Shaping a nanobody against NFATC2-interacting protein

The target is NFATC2-interacting protein from a percomorph fish, possibly a single domain of it. The site is a patch of acidic loops bordered by a helix and strands, and the binder is a 125-residue nanobody. Nothing here is measured: every structure and binding effect is a computational prediction.

Target sequence: MAAEDSSATKSSSSLTVRLQSKDRDSSQEFSLHRDAPLGSIFSQYMSKMSAPAKSKVRFHFDGCKVTDRQTPAQLDMEDGDIIEVWT

Starting binder: QVQLVESGGGSVQAGGSLRLSCAASGYAIINIPKGWFRQAPGKEREGVAALRVGSGRTYYADSVKGRFTVSLDNAKNTVYLQMNSLKPEDTALYYCAALNGAGISRIRASSVDYWGQGTQVTVSA

Predicted complex (target, then binder):
């Protein structure tokens, strides 16, 4: 029963990604599997935003726009990497 | 107008230190990864060190680990390469580069989008 939490899932196949907005001087961290679409954490980040505000948000990694369907593995992301949020 | 302008090259005796600088300008490259490459006479360019601008994470070729340090001054958009314990084998033309982050740990010349003109480092015995 506790084996699920004691597995290396978060340390070997999951990573922490930080979404950071310079415009708003804010950041928020998320955990996800390396093979999970980034759209899942983008949705969480935007969950309390108005529809007009959501439509203006853009996500960048290594200076390039990131789409909802891309994964940390596809982008060769590592634990603690930062996605820049532009509004 | 993308620019990568290296400086700080020169001659030094083995065991010495040098610090290279690379001032980056141009909206297209400010936030993409930066790296240092070198080319000795008769050899292909090889990756030396790289840095992701966003996270500050760094990567090094095995031949320079523990001796060289890459760093970034975000305010000046300037990347540095601190080279300590220099060896004659480190003699090369050193290039600053802006490169794709995929596979960045391998610091491949084929991933480079923009090159600087290079600065010479010469290490005498």
């Amino acid at each position: 029963m506790a084996a699920e939490d004691s597995s290396a899932t978060k340390s070997s196949s999951s990573l922490t990604v930080r979404l950071q907005s310079k415009d708003r001087d804010s950041s928020q961290e998320f955990s996800l599997h390396r093979d999970a679409p980034l759209g899942s954490i983008f949705s969480q980040y935007m969950s309390k935003m108005s529809a007009p505000a959501k439509s203006k948000v853009r996500f960048h990694f290594d200076g390039c726009k990131v789409t909802d369907r891309q994964t940390p593995a596809q982008l060769d992301m590592e634990d603690g990497d930062i996605i820049e949020v532009w509004t | 107008q993308v620019q990568l302008v290296e400086s700080g090259g020169g001659s030094v005796q083995a065991g010495g230190s040098l610090r290279l600088s690379c001032a980056a300008s141009g909206y297209a490259i400010i936030n993409i990864p930066k790296g240092w490459f070198r080319q000795a006479p008769g050899k292909e360019r090889e990756g030396v060190a790289a840095l992701r601008v966003g996270s500050g994470r760094t990567y090094y070729a095995d031949s320079v680990k523990g001796r060289f340090t890459v760093s970034l001054d975000n305010a000046k958009n300037t990347v540095y390469l601190q080279m300590n314990s220099l060896k004659p084998e480190d003699t090369a033309l050193y290039y600053c580069a802006a490169l794709n982050g995929a596979g960045i740990s391998r610091i491949r010349a084929s991933s480079v989008d923009y090159w600087g003109q290079g600065t010479q480092v010469t290490v005498s015995a």

Numbering is sequential along each chain, without an antibody scheme. At the start, the binder's Pro33 in CDR1 rests on target Asp62. In CDR2, Arg52 forms a salt bridge with that aspartate, while Arg57 and Tyr59 engage target Glu78. In CDR3, the Gly103 backbone hydrogen-bonds to target Asp76. Every mutation is in the binder, and each candidate is built from and compared with the best design so far.

Problem: Is any binding benefit predicted from leucine in place of Ala102 and lysine in place of Ser105?

Solution: Yes, a benefit, and both are kept. In CDR3, Ala102 only grazes target Asp76, and Ser105 has no steady partner. Leu102 packs against the target's hydrophobic Leu75, while Lys105 lies along acidic Asp76 and Glu78, forming a salt bridge with Asp76. These matches plausibly outweigh the loss of Gly103's hydrogen bond, though their shares cannot be separated.

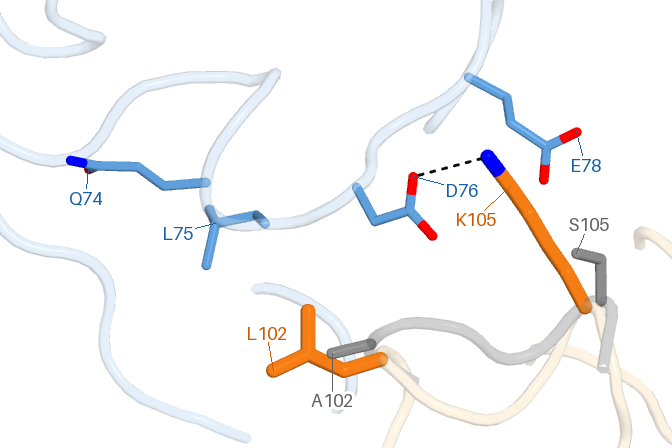
Leu102 and Lys105 near target Leu75, Asp76 and Glu78, with old side chains gray, new ones orange and target residues blue. Here and below, any dashes link polar atoms that lie close in one sampled model; the text follows the consensus of the predictions, so the two can differ.

Problem: Do lysine in place of Ile32, tyrosine in place of Gly101 and leucine in place of Asp113 weaken the interaction?

Solution: Yes, the predicted interaction is far weaker. Beforehand, Ile32 in CDR1 lies against target Asp62 and Gly63; in CDR3, Gly101 brushes Asp62 and Asp113 has no steady contact. The candidate has no reliable pose, so no one mutation can be blamed.

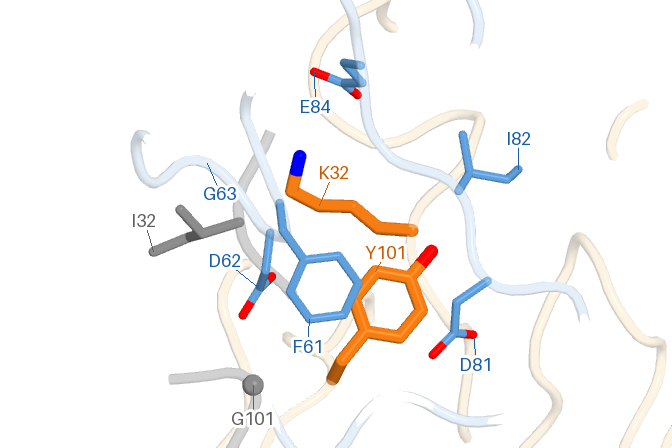
Tyr101 and Lys32 with target Phe61, Asp62 and Gly63.

Problem: Does phenylalanine in place of Tyr59 reduce binding?

Solution: Yes, it reduces predicted binding. Tyr59 packs on target Glu78 and hydrogen-bonds to it. Phenylalanine lacks the hydroxyl and holds no steady contact. The binder shifts, gaining contacts near CDR1 but losing Arg57's bonds to target Asp79 and Asp81 and Leu102's packing. The hydroxyl probably helps anchor the pose.

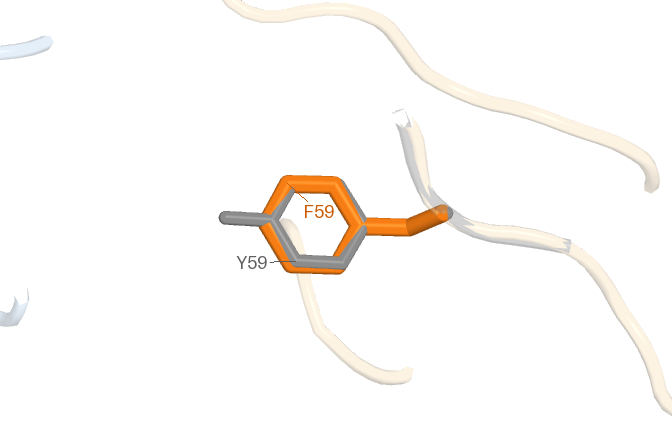
Phenylalanine in place of Tyr59, with the old binder overlaid on the new pose and no target residue close enough to draw.

Problem: Is there any binding benefit from valine in place of Gly54?

Solution: Yes, a predicted benefit, and it is carried forward. Gly54 in CDR2 scarcely reaches the target's strand residues Ile82 and Glu84. Valine packs against both, probably filling space that glycine leaves empty.

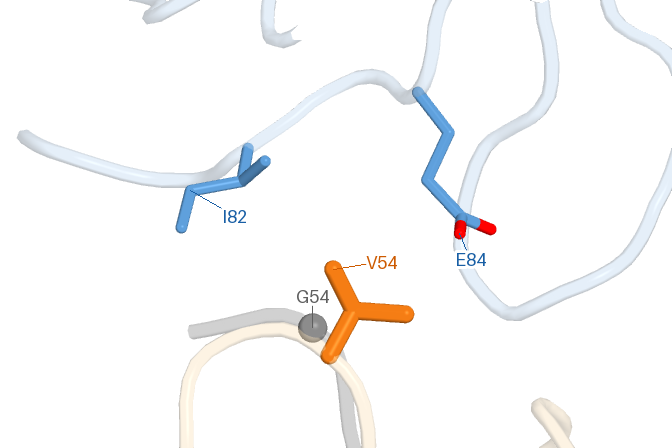
Val54 beside target Ile82 and Glu84.

Problem: Do aspartate in place of Ala28 and serines in place of Val54 and Lys105 weaken the interaction?

Solution: Yes, greatly, in the model. Position 28 in CDR1 has no steady contact either way. Ser54 merely brushes target Ile82 and Glu84, and Ser105 gives up lysine's hold on target Asp76 and Glu78. The binder's Arg52 and Arg57 also lose salt bridges to Glu78. A few new contacts elsewhere apparently cannot compensate.

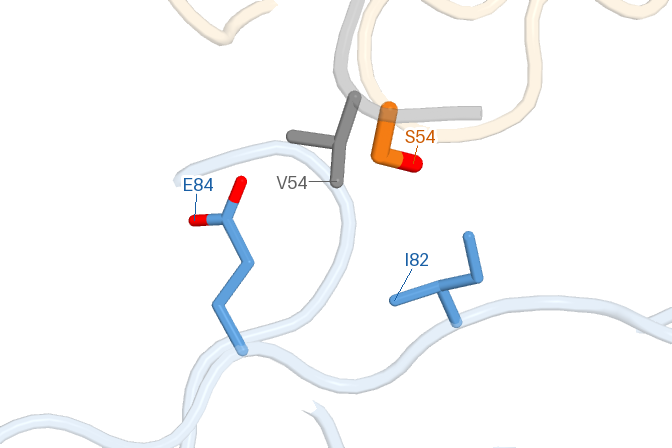
Serine in place of Val54, beside target Ile82 and Glu84.

Problem: Does arginine in place of Leu102 reduce binding?

Solution: No, predicted binding holds, but with no clear gain leucine stays. Arginine's long stem still packs on target Leu75 and also reaches Asp76. The binder's Gly103 regains its hydrogen bond to Asp76 while Lys105 loses its salt bridge there, which looks like an even trade.

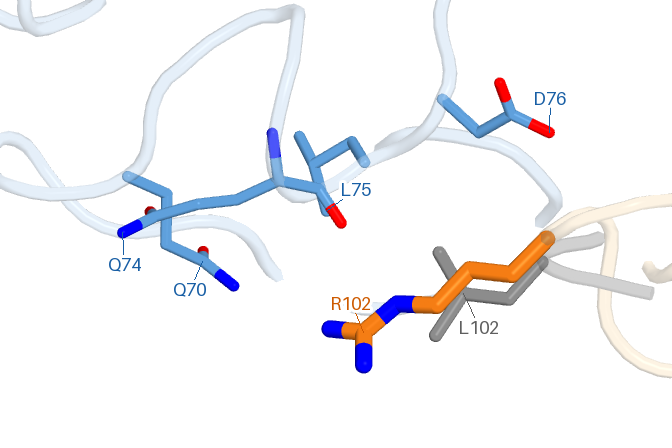
Arg102 near target Gln74, Leu75 and Asp76.

Problem: Is there any binding benefit from tyrosine in place of Pro33?

Solution: None. It is a large predicted liability. Proline sits against target Asp62, and with tyrosine no dependable pose emerges. The bulky ring may not fit, or CDR1 may need proline's constrained backbone.

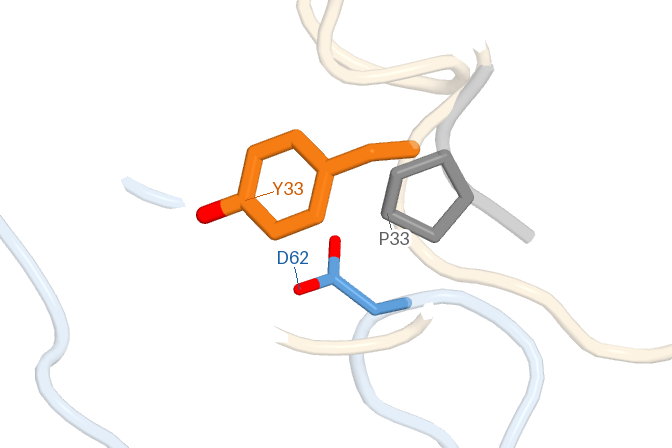
Tyr33 beside target Asp62, with the candidate overlaid on the earlier pose.

Problem: Does alanine in place of Pro33 weaken the interaction?

Solution: Yes, the predicted weakening is large. Again proline's contact with target Asp62 gives way to an uncertain pose. Since a small residue also fails, bulk cannot be the whole story; proline's shape or rigidity probably matters.

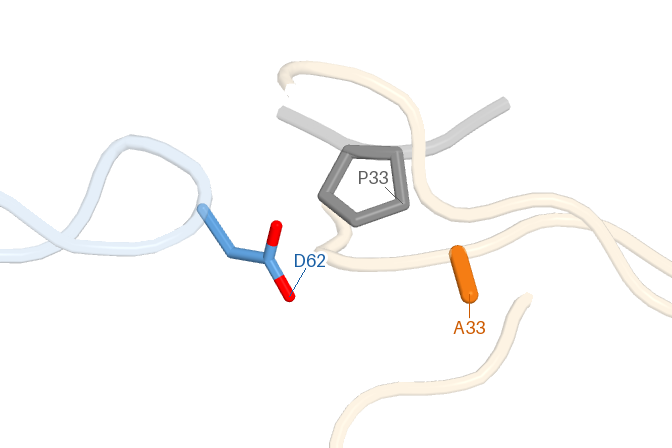
Ala33 beside target Asp62.

Problem: Do serine in place of Ile30 and tyrosine in place of Gly101 reduce binding?

Solution: No, predicted binding is about the same, and neither is adopted. Position 30 in CDR1 makes no steady contact before or after. Where glycine grazes target Asp62, Tyr101 spreads over Phe61, Asp62, Cys64 and Leu75, and the binder's Lys105 gains a hydrogen bond to the backbone of target Asp76. The contacts do not explain why this brings no gain.

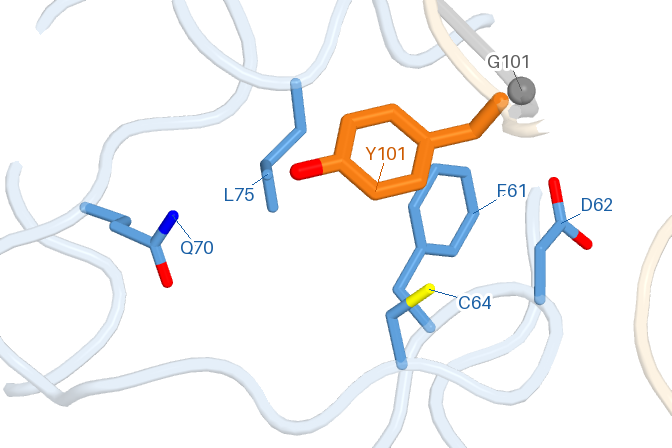
Tyr101 among target Phe61, Asp62, Cys64 and Leu75.

Problem: With Val54 now present, is there any binding benefit from lysine in place of Ile32, tyrosine in place of Gly101 and leucine in place of Asp113?

Solution: Yes, a predicted benefit, and all three are kept. Lys32 retains isoleucine's packing on target Gly63 and adds a hydrogen bond to its backbone. Tyr101 again covers the largely hydrophobic patch of target Phe61, Asp62, Cys64 and Leu75. Position 113 still has no steady contact. The credit belongs to the group. This same trio fares far worse with Gly54, so valine may steady a pose that accommodates it.

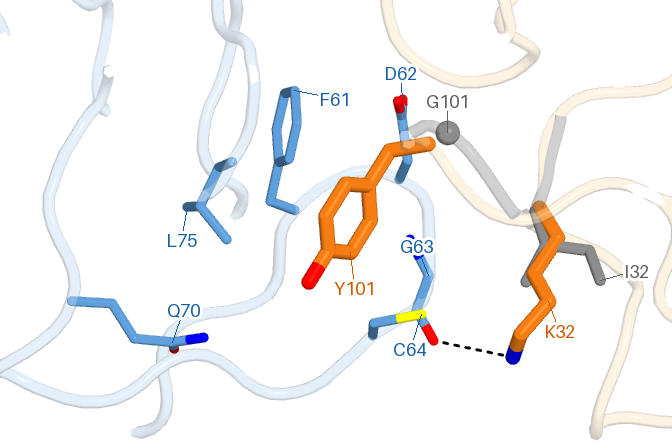
Tyr101 and Lys32 with target Phe61, Asp62, Gly63, Cys64 and Leu75.

Problem: Do asparagine in place of Lys32 and isoleucine in place of Leu102 weaken the interaction?

Solution: Yes, severely, by prediction. The original residues hold target Gly63 and Leu75 respectively, whereas the candidate cannot be placed with confidence. Asparagine is shorter and uncharged, and isoleucine branches closer to the backbone; either change could be responsible.

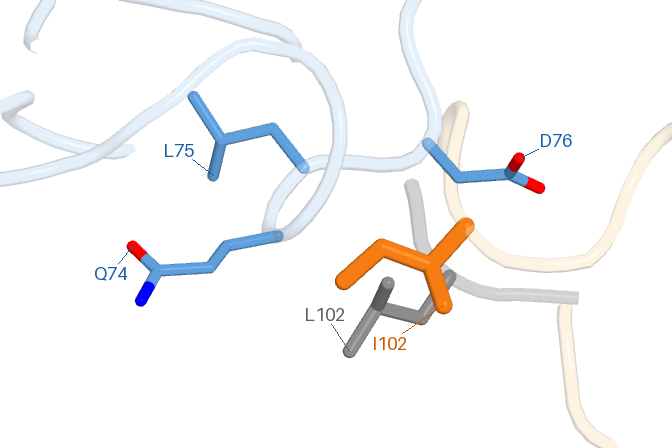
Ile102 near target Gln74, Leu75 and Asp76.

Problem: Do arginine in place of Pro33, threonine in place of Ser55 and isoleucine in place of Tyr101 reduce binding?

Solution: Yes, predicted binding falls sharply. Arg33 adds a salt bridge to target Asp62, and Thr55 in CDR2 keeps serine's contact with target Ile82. Ile101, however, retains only target Phe61 and Leu75, dropping Asp62 and Cys64, and Lys32 loses its hydrogen bond. An attractive charge pair does not rescue this combination.

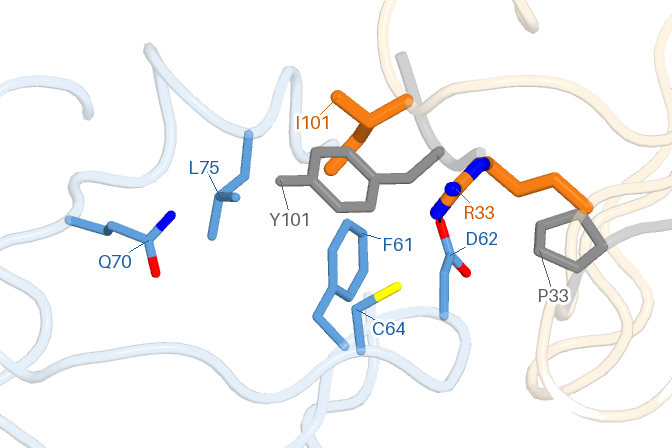
Ile101 and Arg33 with target Phe61, Asp62, Cys64 and Leu75.

Problem: Is there any binding benefit from leucine in place of Ser55 and isoleucine in place of Leu102?

Solution: None. The pair is a large predicted liability. Ser55 and Leu102 rest on target Ile82 and Leu75, but their replacements yield no trustworthy pose. Ile102 has now appeared in two such candidates, though never alone.

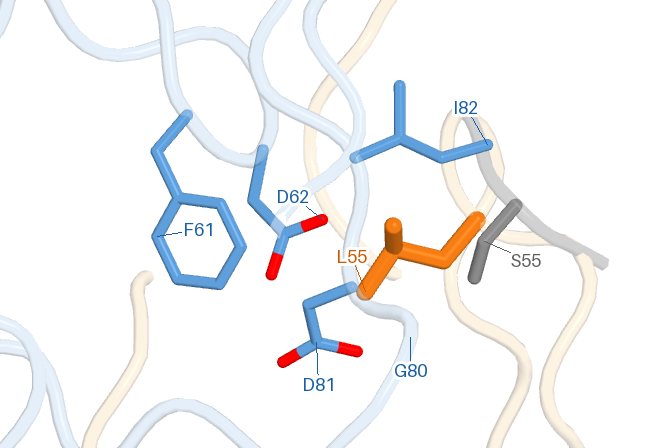
Leu55 near target Phe61, Asp62 and Ile82, with the candidate overlaid on the earlier pose.

Problem: Do lysine in place of Arg57 and tyrosine in place of Leu102 weaken the interaction?

Solution: Yes, the modelled interaction weakens. Lys57 keeps the bonds to target Asp81 and the Asp79 backbone but loses Glu78; arginine's broader charged group seems better at spanning two acids. Tyr102 leaves target Leu75 and only skims Asp76, and Lys32 stops packing on target Gly63. Either mutation could contribute.

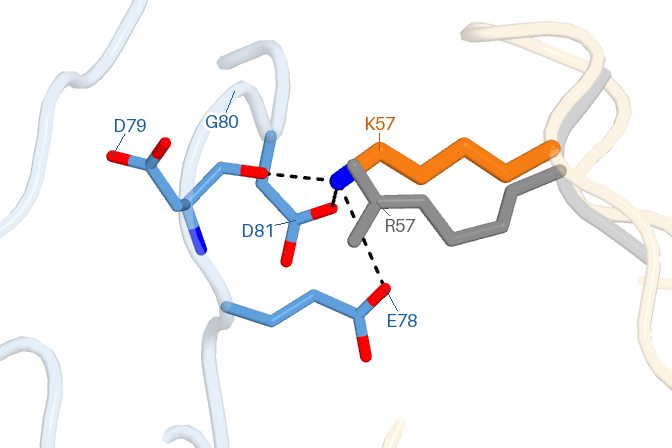
Lys57 beside target Glu78, Asp79 and Asp81.

Problem: Does phenylalanine in place of Leu102 reduce binding?

Solution: Yes, it reduces predicted binding. Phe102 loses target Leu75 without finding another steady partner, and Lys32 again loses its packing on target Gly63. Since leucine and arginine both reach Leu75, a flexible chain appears to suit this spot better than a flat ring.

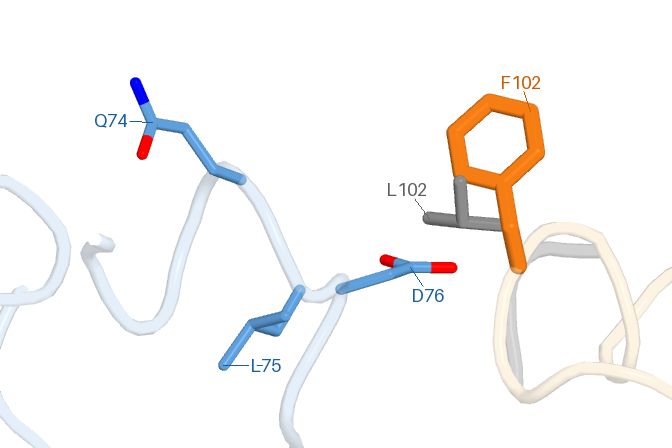
Phe102 near target Gln74, Leu75 and Asp76.

Problem: Is there any binding benefit from leucine in place of Ser55 on its own?

Solution: None. It is a large predicted liability. Leu55 contacts target Phe61 and Asp62 instead of Ile82. Meanwhile the binder's Arg52 and Tyr59 lose contacts with target Glu78, and Arg57 loses its hydrogen bond to Asp79. The larger side chain seems to displace CDR2, which could also explain the earlier result with Ile102.

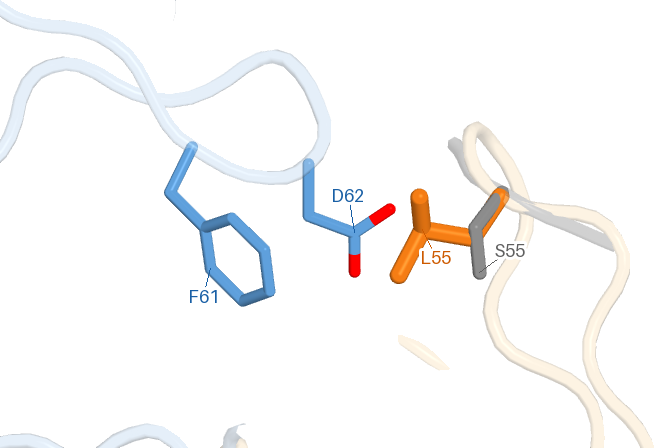
Leu55 with target Phe61 and Asp62, with the old binder overlaid on the new pose.

Problem: Do arginine in place of Tyr101 and phenylalanine in place of Gly103 weaken the interaction?

Solution: Yes, the predicted interaction is weaker. Arg101 touches the same target residues as tyrosine, and Phe103 makes a backbone hydrogen bond to target Asp76, which glycine only grazes. These contacts do not explain the decline. Placing a charge on a hydrophobic patch or losing glycine's flexibility may be costly.

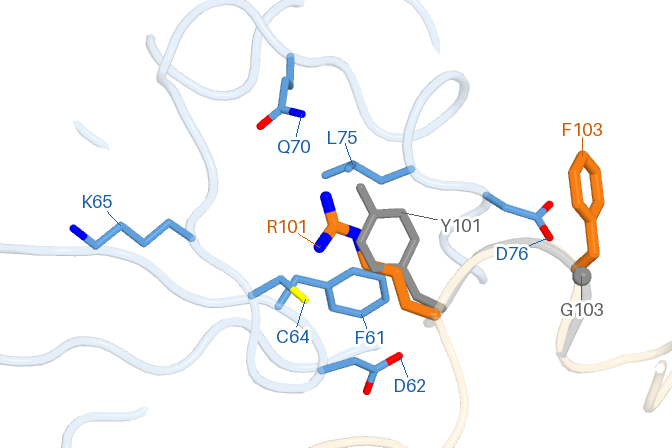
Arg101 and Phe103 with target Phe61, Asp62, Cys64, Leu75 and Asp76.

Problem: Does threonine in place of Ser55 on its own reduce binding?

Solution: Yes, it greatly reduces predicted binding. Serine rests on target Ile82, while Thr55 keeps no steady contact. Even one added methyl group appears poorly tolerated, so the earlier candidate containing Thr55 cannot convict its other two mutations.

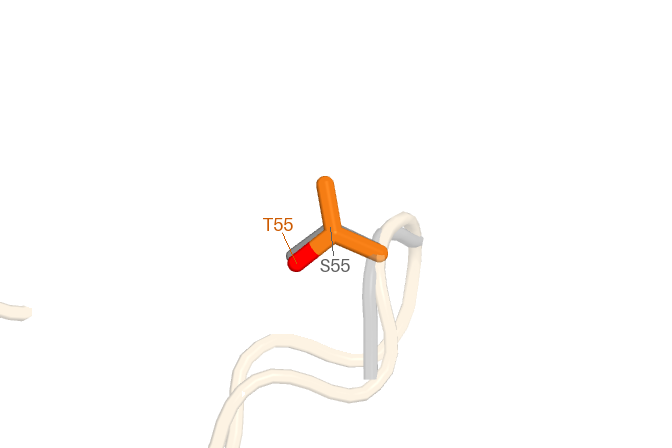
Threonine in place of Ser55, with the old binder overlaid on the new pose and no target residue close enough to draw.

The best design overall carries Lys32, Val54, Tyr101, Leu102, Lys105 and Leu113. It is predicted to bind far better than the starting nanobody, with a confidently modelled interface.

Final binder: QVQLVESGGGSVQAGGSLRLSCAASGYAIINKPKGWFRQAPGKEREGVAALRVVSGRTYYADSVKGRFTVSLDNAKNTVYLQMNSLKPEDTALYYCAALNYLGIKRIRASSVLYWGQGTQVTVSA

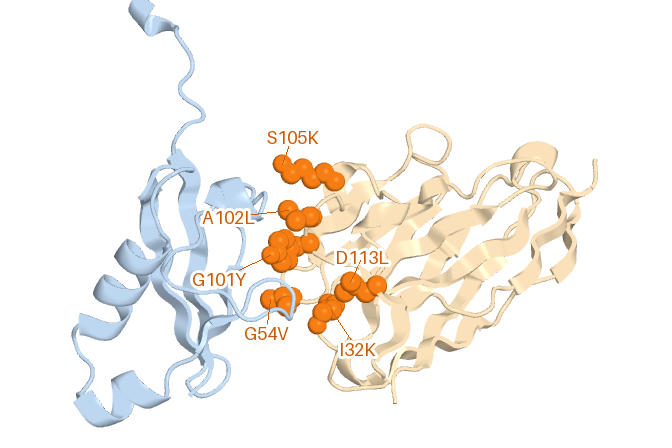
The final complex, with the target pale blue, the binder pale orange and side chains that differ from the start as orange spheres.

What does this target want? The predictions favor positive charges and hydrogen-bond donors against its acidic loops: binder Arg52 for target Asp62 and Glu78, Arg57 for Glu78 and Asp81, Lys105 for Asp76, and the Tyr59 hydroxyl for Glu78. They also favor well-fitted packing: binder Val54 on target Ile82 and Glu84, Tyr101 across Phe61, Cys64 and Leu75, and Leu102, or about equally arginine, on Leu75. Binder Lys32 reaches the target's Gly63 backbone, though its benefit, like those of Tyr101 and Leu113, appears only in combination.

The predictions argue against replacing the binder's Pro33, enlarging Ser55, removing the Tyr59 hydroxyl or putting an aromatic ring at 102. Extra contacts alone promise little, and a set of mutations that fares poorly in one design can fare well in another.